Side-chain edits in an antibody Fv against a DjlA domain protein

The starting design was an antibody Fv modelled against a co-chaperone DjlA N-terminal domain-containing protein from Planctomycetota. All structures and changes in binding described here came from computation, not from laboratory measurement.

Target sequence: MNQQEQIQYLANIYNLAAADTNFQVEEDYLLQEIAKGIGAGYLETRKALDLSGQSDFTVKLPHRYSEKLRCLEDMLFVALSDKKLHEMEKETILTFAKQLGVNQEQMDIIRKETKERLKALGK

Starting design: VH: QVQLVQSGAEVKKPGSSVKVSCKASGYTSAHLAISWVRQAPGQGLEYLGIIIINNGAANYNEKFKGRVTITADKSTSTAYMELSSLRSEDTAVYYCARREIFGDPGGGVFDVWGQGTMVTVSS VL: DVVMTQSPLSLPVTLGQPASISCRSSQSLLKYNGINFLYWFQQRPGQSPRRLIYEASKRDSGVPDRFSGSGSGTDFTLKISRVEAEDVGVYYCMQALDGRATFGQGTKLEIK

Here is the predicted structure of the unmutated complex.
Amino acid sequence: MNQQEQIQYLANIYNLAAADTNFQVEEDYLLQEIAKGIGAGYLETRKALDLSGQSDFTVKLPHRYSEKLRCLEDMLFVALSDKKLHEMEKETILTFAKQLGVNQEQMDIIRKETKERLKALGK
Amino acid sequence: QVQLVQSGAEVKKPGSSVKVSCKASGYTSAHLAISWVRQAPGQGLEYLGIIIINNGAANYNEKFKGRVTITADKSTSTAYMELSSLRSEDTAVYYCARREIFGDPGGGVFDVWGQGTMVTVSS
Amino acid sequence: DVVMTQSPLSLPVTLGQPASISCRSSQSLLKYNGINFLYWFQQRPGQSPRRLIYEASKRDSGVPDRFSGSGSGTDFTLKISRVEAEDVGVYYCMQALDGRATFGQGTKLEIK
Repeated sequence: MNQQEQIQYLANIYNLAAADTNFQVEEDYLLQEIAKGIGAGYLETRKALDLSGQSDFTVKLPHRYSEKLRCLEDMLFVALSDKKLHEMEKETILTFAKQLGVNQEQMDIIRKETKERLKALGK
Repeated sequence: QVQLVQSGAEVKKPGSSVKVSCKASGYTSAHLAISWVRQAPGQGLEYLGIIIINNGAANYNEKFKGRVTITADKSTSTAYMELSSLRSEDTAVYYCARREIFGDPGGGVFDVWGQGTMVTVSS
Repeated sequence: DVVMTQSPLSLPVTLGQPASISCRSSQSLLKYNGINFLYWFQQRPGQSPRRLIYEASKRDSGVPDRFSGSGSGTDFTLKISRVEAEDVGVYYCMQALDGRATFGQGTKLEIK
């Protein structure tokens, strides 16, 4: 994943997270871990933050299918971390799942695994 | 580099409302939030609520029973806190403080404060 | 609600002597990766609060190294190794774990 791809990837996730009106400080650290996991540094993170806040921002999925699935999983992980799934976050995640060909059964499995992952972090 | 400048002191009668402004200047992110905190004379700090400037998303301390309304004007990077049905117990200095959502971990949690706005409620 | 309790509430100190302020939370502030969501603030007379310590033990830029934070979970301490005249003021601990900030009552530090 090159720098521009990293910026877009993180911007997708930041845009989703900003819809939450009860943002917990802990989410900042989860987002930092996601950035580290894709090899993004401070520069990519700052550019992604600015991009995600533009009024004409649109989500752009990564090129590779494995990266698209990772993006969906990271979005769900962040969205469920505050214990309250916002309706806008739910709609965005479901739209991506359809674009990726993820059916309801697969989505239920991913959601269940994500909740277990959050419980292991004490959430 | 970031500065928060608040509106001037107010003297109000019981039962009226007050609206305090907080303008952010300097480098800000698309996900800048402004929190409101008050301090009665000789007392400690009390959280009122938060707003994300760019999208208007707000969250409130339930103690104020819907008397607090927090709004924003993203074109001027200004947050507003309005407190209605004023009582003498609402006499306090009202502060705004920065919450930099998705910024440096820990760095954007009440690290910049406005100068304070004295609100006096007297008969 | 997470309740923050400070002690002492009044702390008279002789110049050059150490000072110690305790803060206890009603819930653990320790989260994954060993991070404690605990913050310390200083409010000098007539001024706005100033953040000193974040994540329980990390000093903000420009904060003198005589200030240190320690503790984990529910019990935290702010220490001043040698109190100076400019340290006069009220010190607050704060948690921001659940998106709603709550503050301790404050500790007023005065020079004897």

The prefixes H: and L: mark the binder's heavy and light chains, and residues without a prefix belong to the target. Numbering is sequential along each chain and follows no antibody scheme.

The Fv sat across a mostly helical surface and the loop from T21 to Q24. In CDR-H3, H:F102 nestled among Y14, A17, A18, L31 and L49, while H:I101 rested on F23. H:R99 formed a salt bridge with D28, as did H:E100 with R46. CDR-H1 lay along the stretch from R46 to G53, and the light chain gathered around E26 and Y29. Each candidate was made from, and compared with, the best design so far, called the baseline.

1. H:N55L left the Fv a weaker binder in the prediction. The CDR-H2 asparagine had only grazed A18, and the leucine variant could not be placed reliably. So faint an original contact did not explain the loss. The starting design remained the baseline.

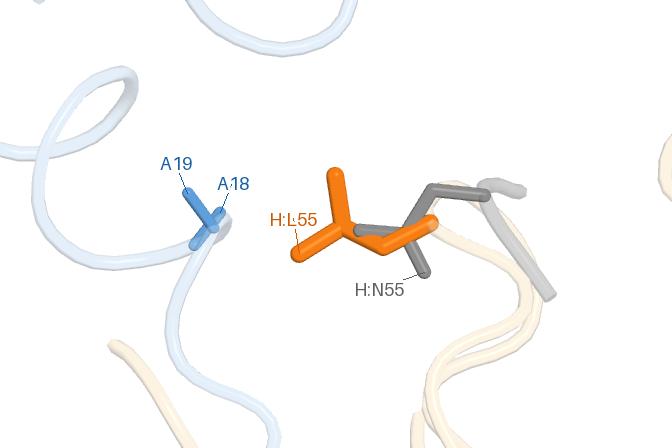
H:N55L laid onto the earlier design's pose, with the old side chain in gray, the new one in orange, and target residues A18 and A19 in blue. The close-ups each come from a single predicted structure, whose polar contacts are dashed; a bond that most other predictions lack is treated as absent in the text.

2. The predicted affinity conferred by H:I101W trailed that of the baseline. Isoleucine had rested against F23 from CDR-H3, whereas tryptophan yielded no dependable structure. Its large indole ring may have been too bulky for this position next to H:F102. The edit was dropped.

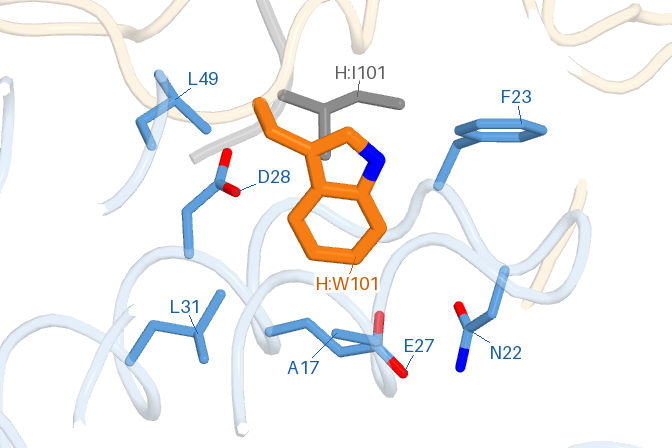
H:I101W with target residues A17, N22, F23, E27, D28, L31 and L49.

3. The computed call for L:Y32R was that binding went down. The CDR-L1 tyrosine had lain against E26, Y29, L30 and L121, and the arginine variant's placement was uncertain. Although arginine can pair with glutamate, a flexible, charged chain was probably a poor substitute for a ring on this partly hydrophobic patch. The baseline stood.

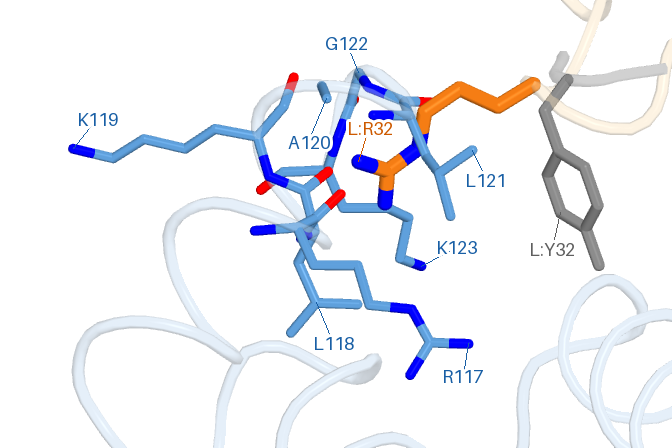
L:Y32R laid onto the earlier design's pose, with target residues R117 through K123.

4. Candidate H:N59T was predicted to roughly preserve affinity. In CDR-H2, asparagine had brushed T21 and N22, while threonine leaned on F23 instead. Its methyl group could suit an aromatic neighbour, but the new contact brought no clear advantage, and the edit was not kept.

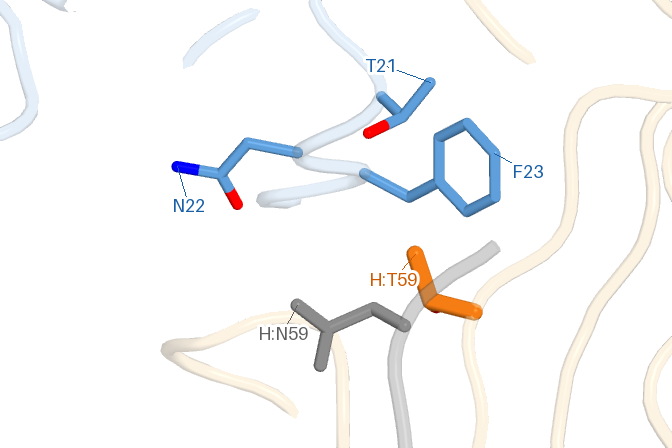
H:N59T with target residues T21, N22 and F23.

5. The L:G99D candidate was expected to lose affinity for the target. This CDR-L3 glycine had been just within reach of F23 and Q24, and no trustworthy pose emerged with aspartate. A charged side chain may have been hard to accommodate there, or the loop may have needed glycine's backbone freedom. Glycine stayed.

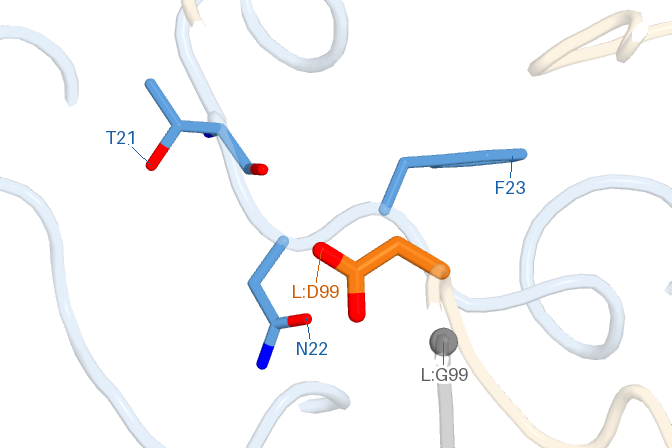
L:G99D laid onto the earlier design's pose, with target residues T21, N22 and F23.

6. Together, H:R99Y and L:D98Q left a binder predicted to be weaker. H:R99 had pressed against V25 and paired with D28, whereas L:D98 in CDR-L3 had only skimmed N22 and Q24. Neither replacement could be located with confidence. Losing the salt bridge was a plausible cause, but the effects of the two edits could not be separated. Both were discarded.

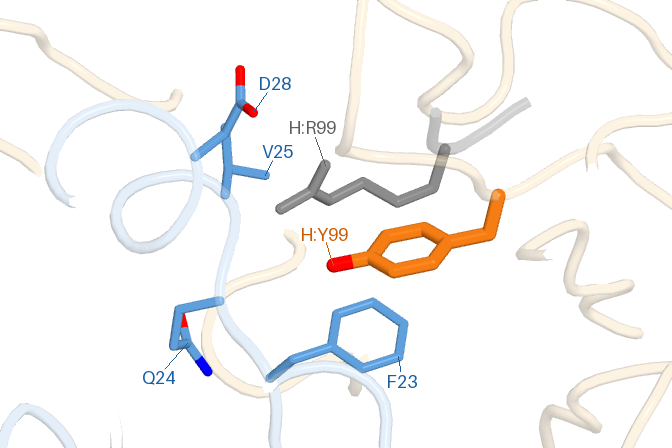
H:R99Y with target residues F23, Q24, V25 and D28.

7. The modelled affinity with L:E55W fell short of the baseline's. The CDR-L2 glutamate had lain against Y29 and hydrogen-bonded to it, while the tryptophan's position was unresolved. A carboxylate can accept a hydrogen bond from a tyrosine hydroxyl, so the bulkier indole probably gave up a useful polar pairing. Glutamate was retained.

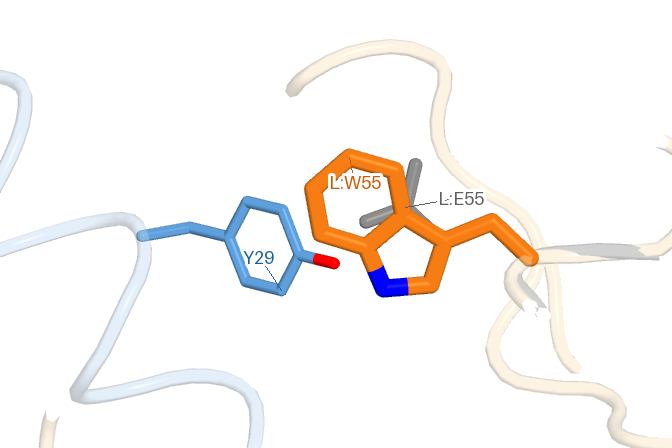
L:E55W laid onto the earlier design's pose, with target residue Y29.

8. For H:E100D, the prediction was that binding stayed about flat. Glutamate had reached from CDR-H3 to form a salt bridge with R46, but aspartate, one methylene shorter, scarcely met R46 or D28. The backbone hydrogen bond from H:G106 to Y29 also disappeared. The outcome suggested that neither interaction was essential, and the baseline was unchanged.

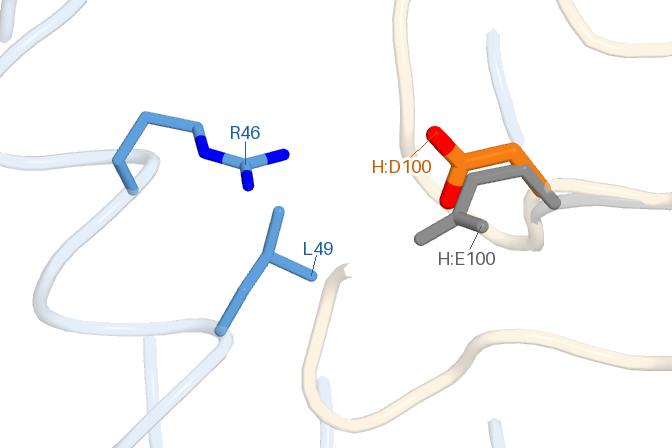
H:E100D with target residues R46 and L49.

9. Candidate H:N59H was classed by the computation as affinity-lowering. Asparagine had made only glancing contact with T21 and N22, and histidine gave no reliable arrangement to inspect. Since threonine had been tolerated here, the larger imidazole ring may have exceeded the available room. The edit was set aside.

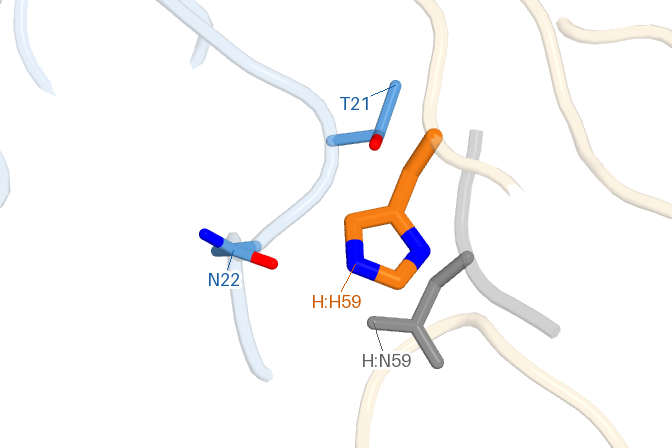
H:N59H with target residues T21 and N22.

10. The L:Y32F candidate was predicted to gain affinity. Phenylalanine kept tyrosine's contacts with E26, Y29, L30 and L121, reached E33 and K123 as well, and made a backbone hydrogen bond to E26. Elsewhere, H:F102 picked up E27, while H:R99 lost contact with V25 and H:G106 lost its hydrogen bond to Y29. Read alongside the arginine result, this suggested that the site preferred a nonpolar ring, which perhaps settled better without the hydroxyl. This candidate became the baseline.

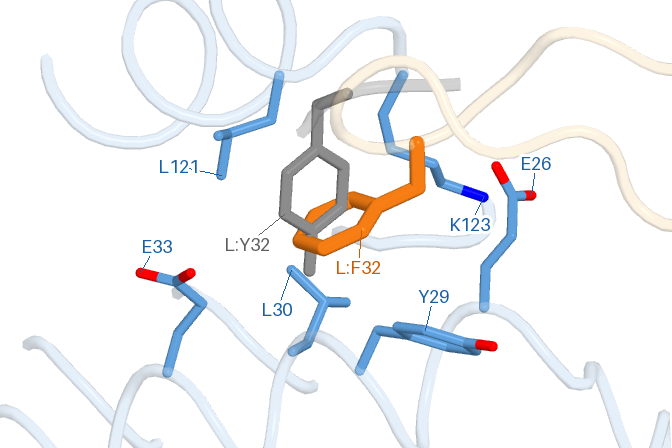
L:Y32F with target residues E26, Y29, L30, E33, L121 and K123.

11. H:I50Q combined with H:R99H left the Fv a far weaker binder, as modelled. H:I50 in CDR-H2 had rested on F23, and H:R99 had held its salt bridge to D28. The variant had no credible pose. Glutamine put a polar amide where a hydrocarbon had met a ring, and histidine is shorter than arginine and mostly uncharged. Either edit, or both, could have caused the large drop, and neither was carried forward.

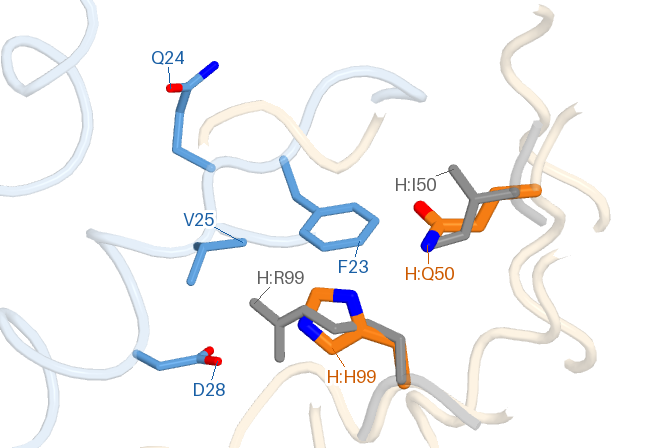
H:R99H and H:I50Q with target residues F23, Q24, V25 and D28.

12. The computed affinity conferred by H:I101L exceeded that of the baseline. In the design carrying L:Y32F, this isoleucine only brushed F23, D28 and L49, whereas leucine settled against F23. The two side chains are the same size but branch at different carbons. Given the earlier loss with tryptophan, shape appeared to help where extra bulk had not. H:I101L joined L:Y32F in the baseline.

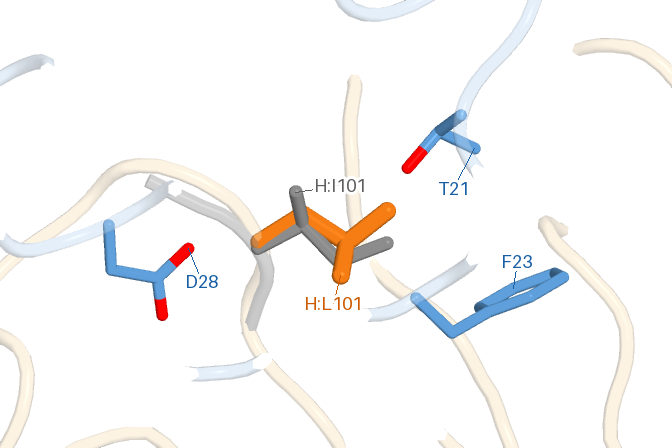
H:I101L with target residues T21, F23 and D28.

13. The call for H:A57Y with H:D104M was that predicted binding went up. In CDR-H2, alanine had hardly reached F23, while tyrosine lay against both T21 and F23. In CDR-H3, aspartate had lacked a steady target partner, while methionine met Q32 and Y42. H:R99 also gained a hydrogen bond to the Q24 backbone and H:G106 regained its bond to Y29, although H:P105 lost contact with D28. Both larger side chains plausibly covered unused surface, but neither was tested alone. The pair entered the baseline together.

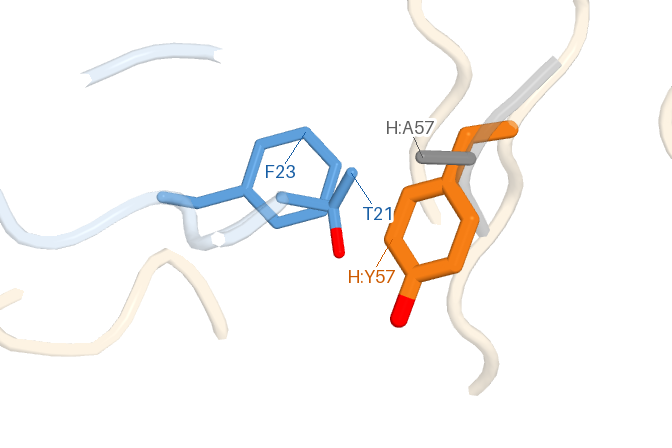
H:A57Y with target residues T21 and F23.

14. The H:I52S candidate was expected to keep about the baseline's affinity. Serine touched F23 from CDR-H2, as isoleucine had. Meanwhile, H:A33 came against F23 and H:N55 formed a hydrogen bond to T21. These adjustments may have offset the smaller hydrophobic surface. With no clear gain, the edit was not adopted.

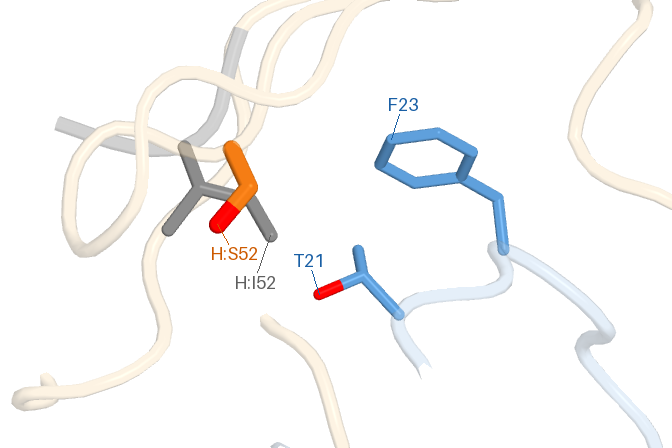
H:I52S with target residues T21 and F23.

The best design overall was candidate 13, which carried H:A57Y, H:I101L, H:D104M and L:Y32F. It was predicted to bind far better than the starting design, and its interface was modelled with confidence.

Final design: VH: QVQLVQSGAEVKKPGSSVKVSCKASGYTSAHLAISWVRQAPGQGLEYLGIIIINNGYANYNEKFKGRVTITADKSTSTAYMELSSLRSEDTAVYYCARRELFGMPGGGVFDVWGQGTMVTVSS VL: DVVMTQSPLSLPVTLGQPASISCRSSQSLLKFNGINFLYWFQQRPGQSPRRLIYEASKRDSGVPDRFSGSGSGTDFTLKISRVEAEDVGVYYCMQALDGRATFGQGTKLEIK

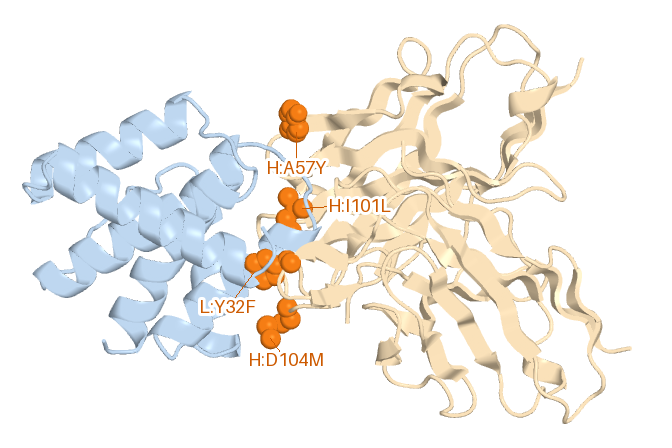
The whole final complex, with the target in pale blue, the binder in pale orange, and the side chains that differ from the start as orange spheres.

Against this target, the predictions favored a hydrophobic and aromatic surround for F23, supplied by H:I50, H:I52, H:Y57 and H:L101, although serine was tolerated in place of H:I52. The ring of H:F102 sat among A17, A18, L31 and L49, and H:M104, favored jointly with H:Y57, extended a flexible nonpolar chain to Q32 and Y42. On the light chain, they favored the plain aromatic ring of L:F32 against Y29, L30 and L121.

Among polar contacts, the predictions supported keeping an acceptor, L:E55, for Y29. They also pointed to a long, positive side chain, H:R99, opposite D28, though this residue was only ever replaced alongside another edit. The H:E100 salt bridge to R46 appeared dispensable. They disfavored bulky rings at H:59, H:101 and L:55, arginine at L:32, aspartate in place of L:G99, and leucine in place of H:N55.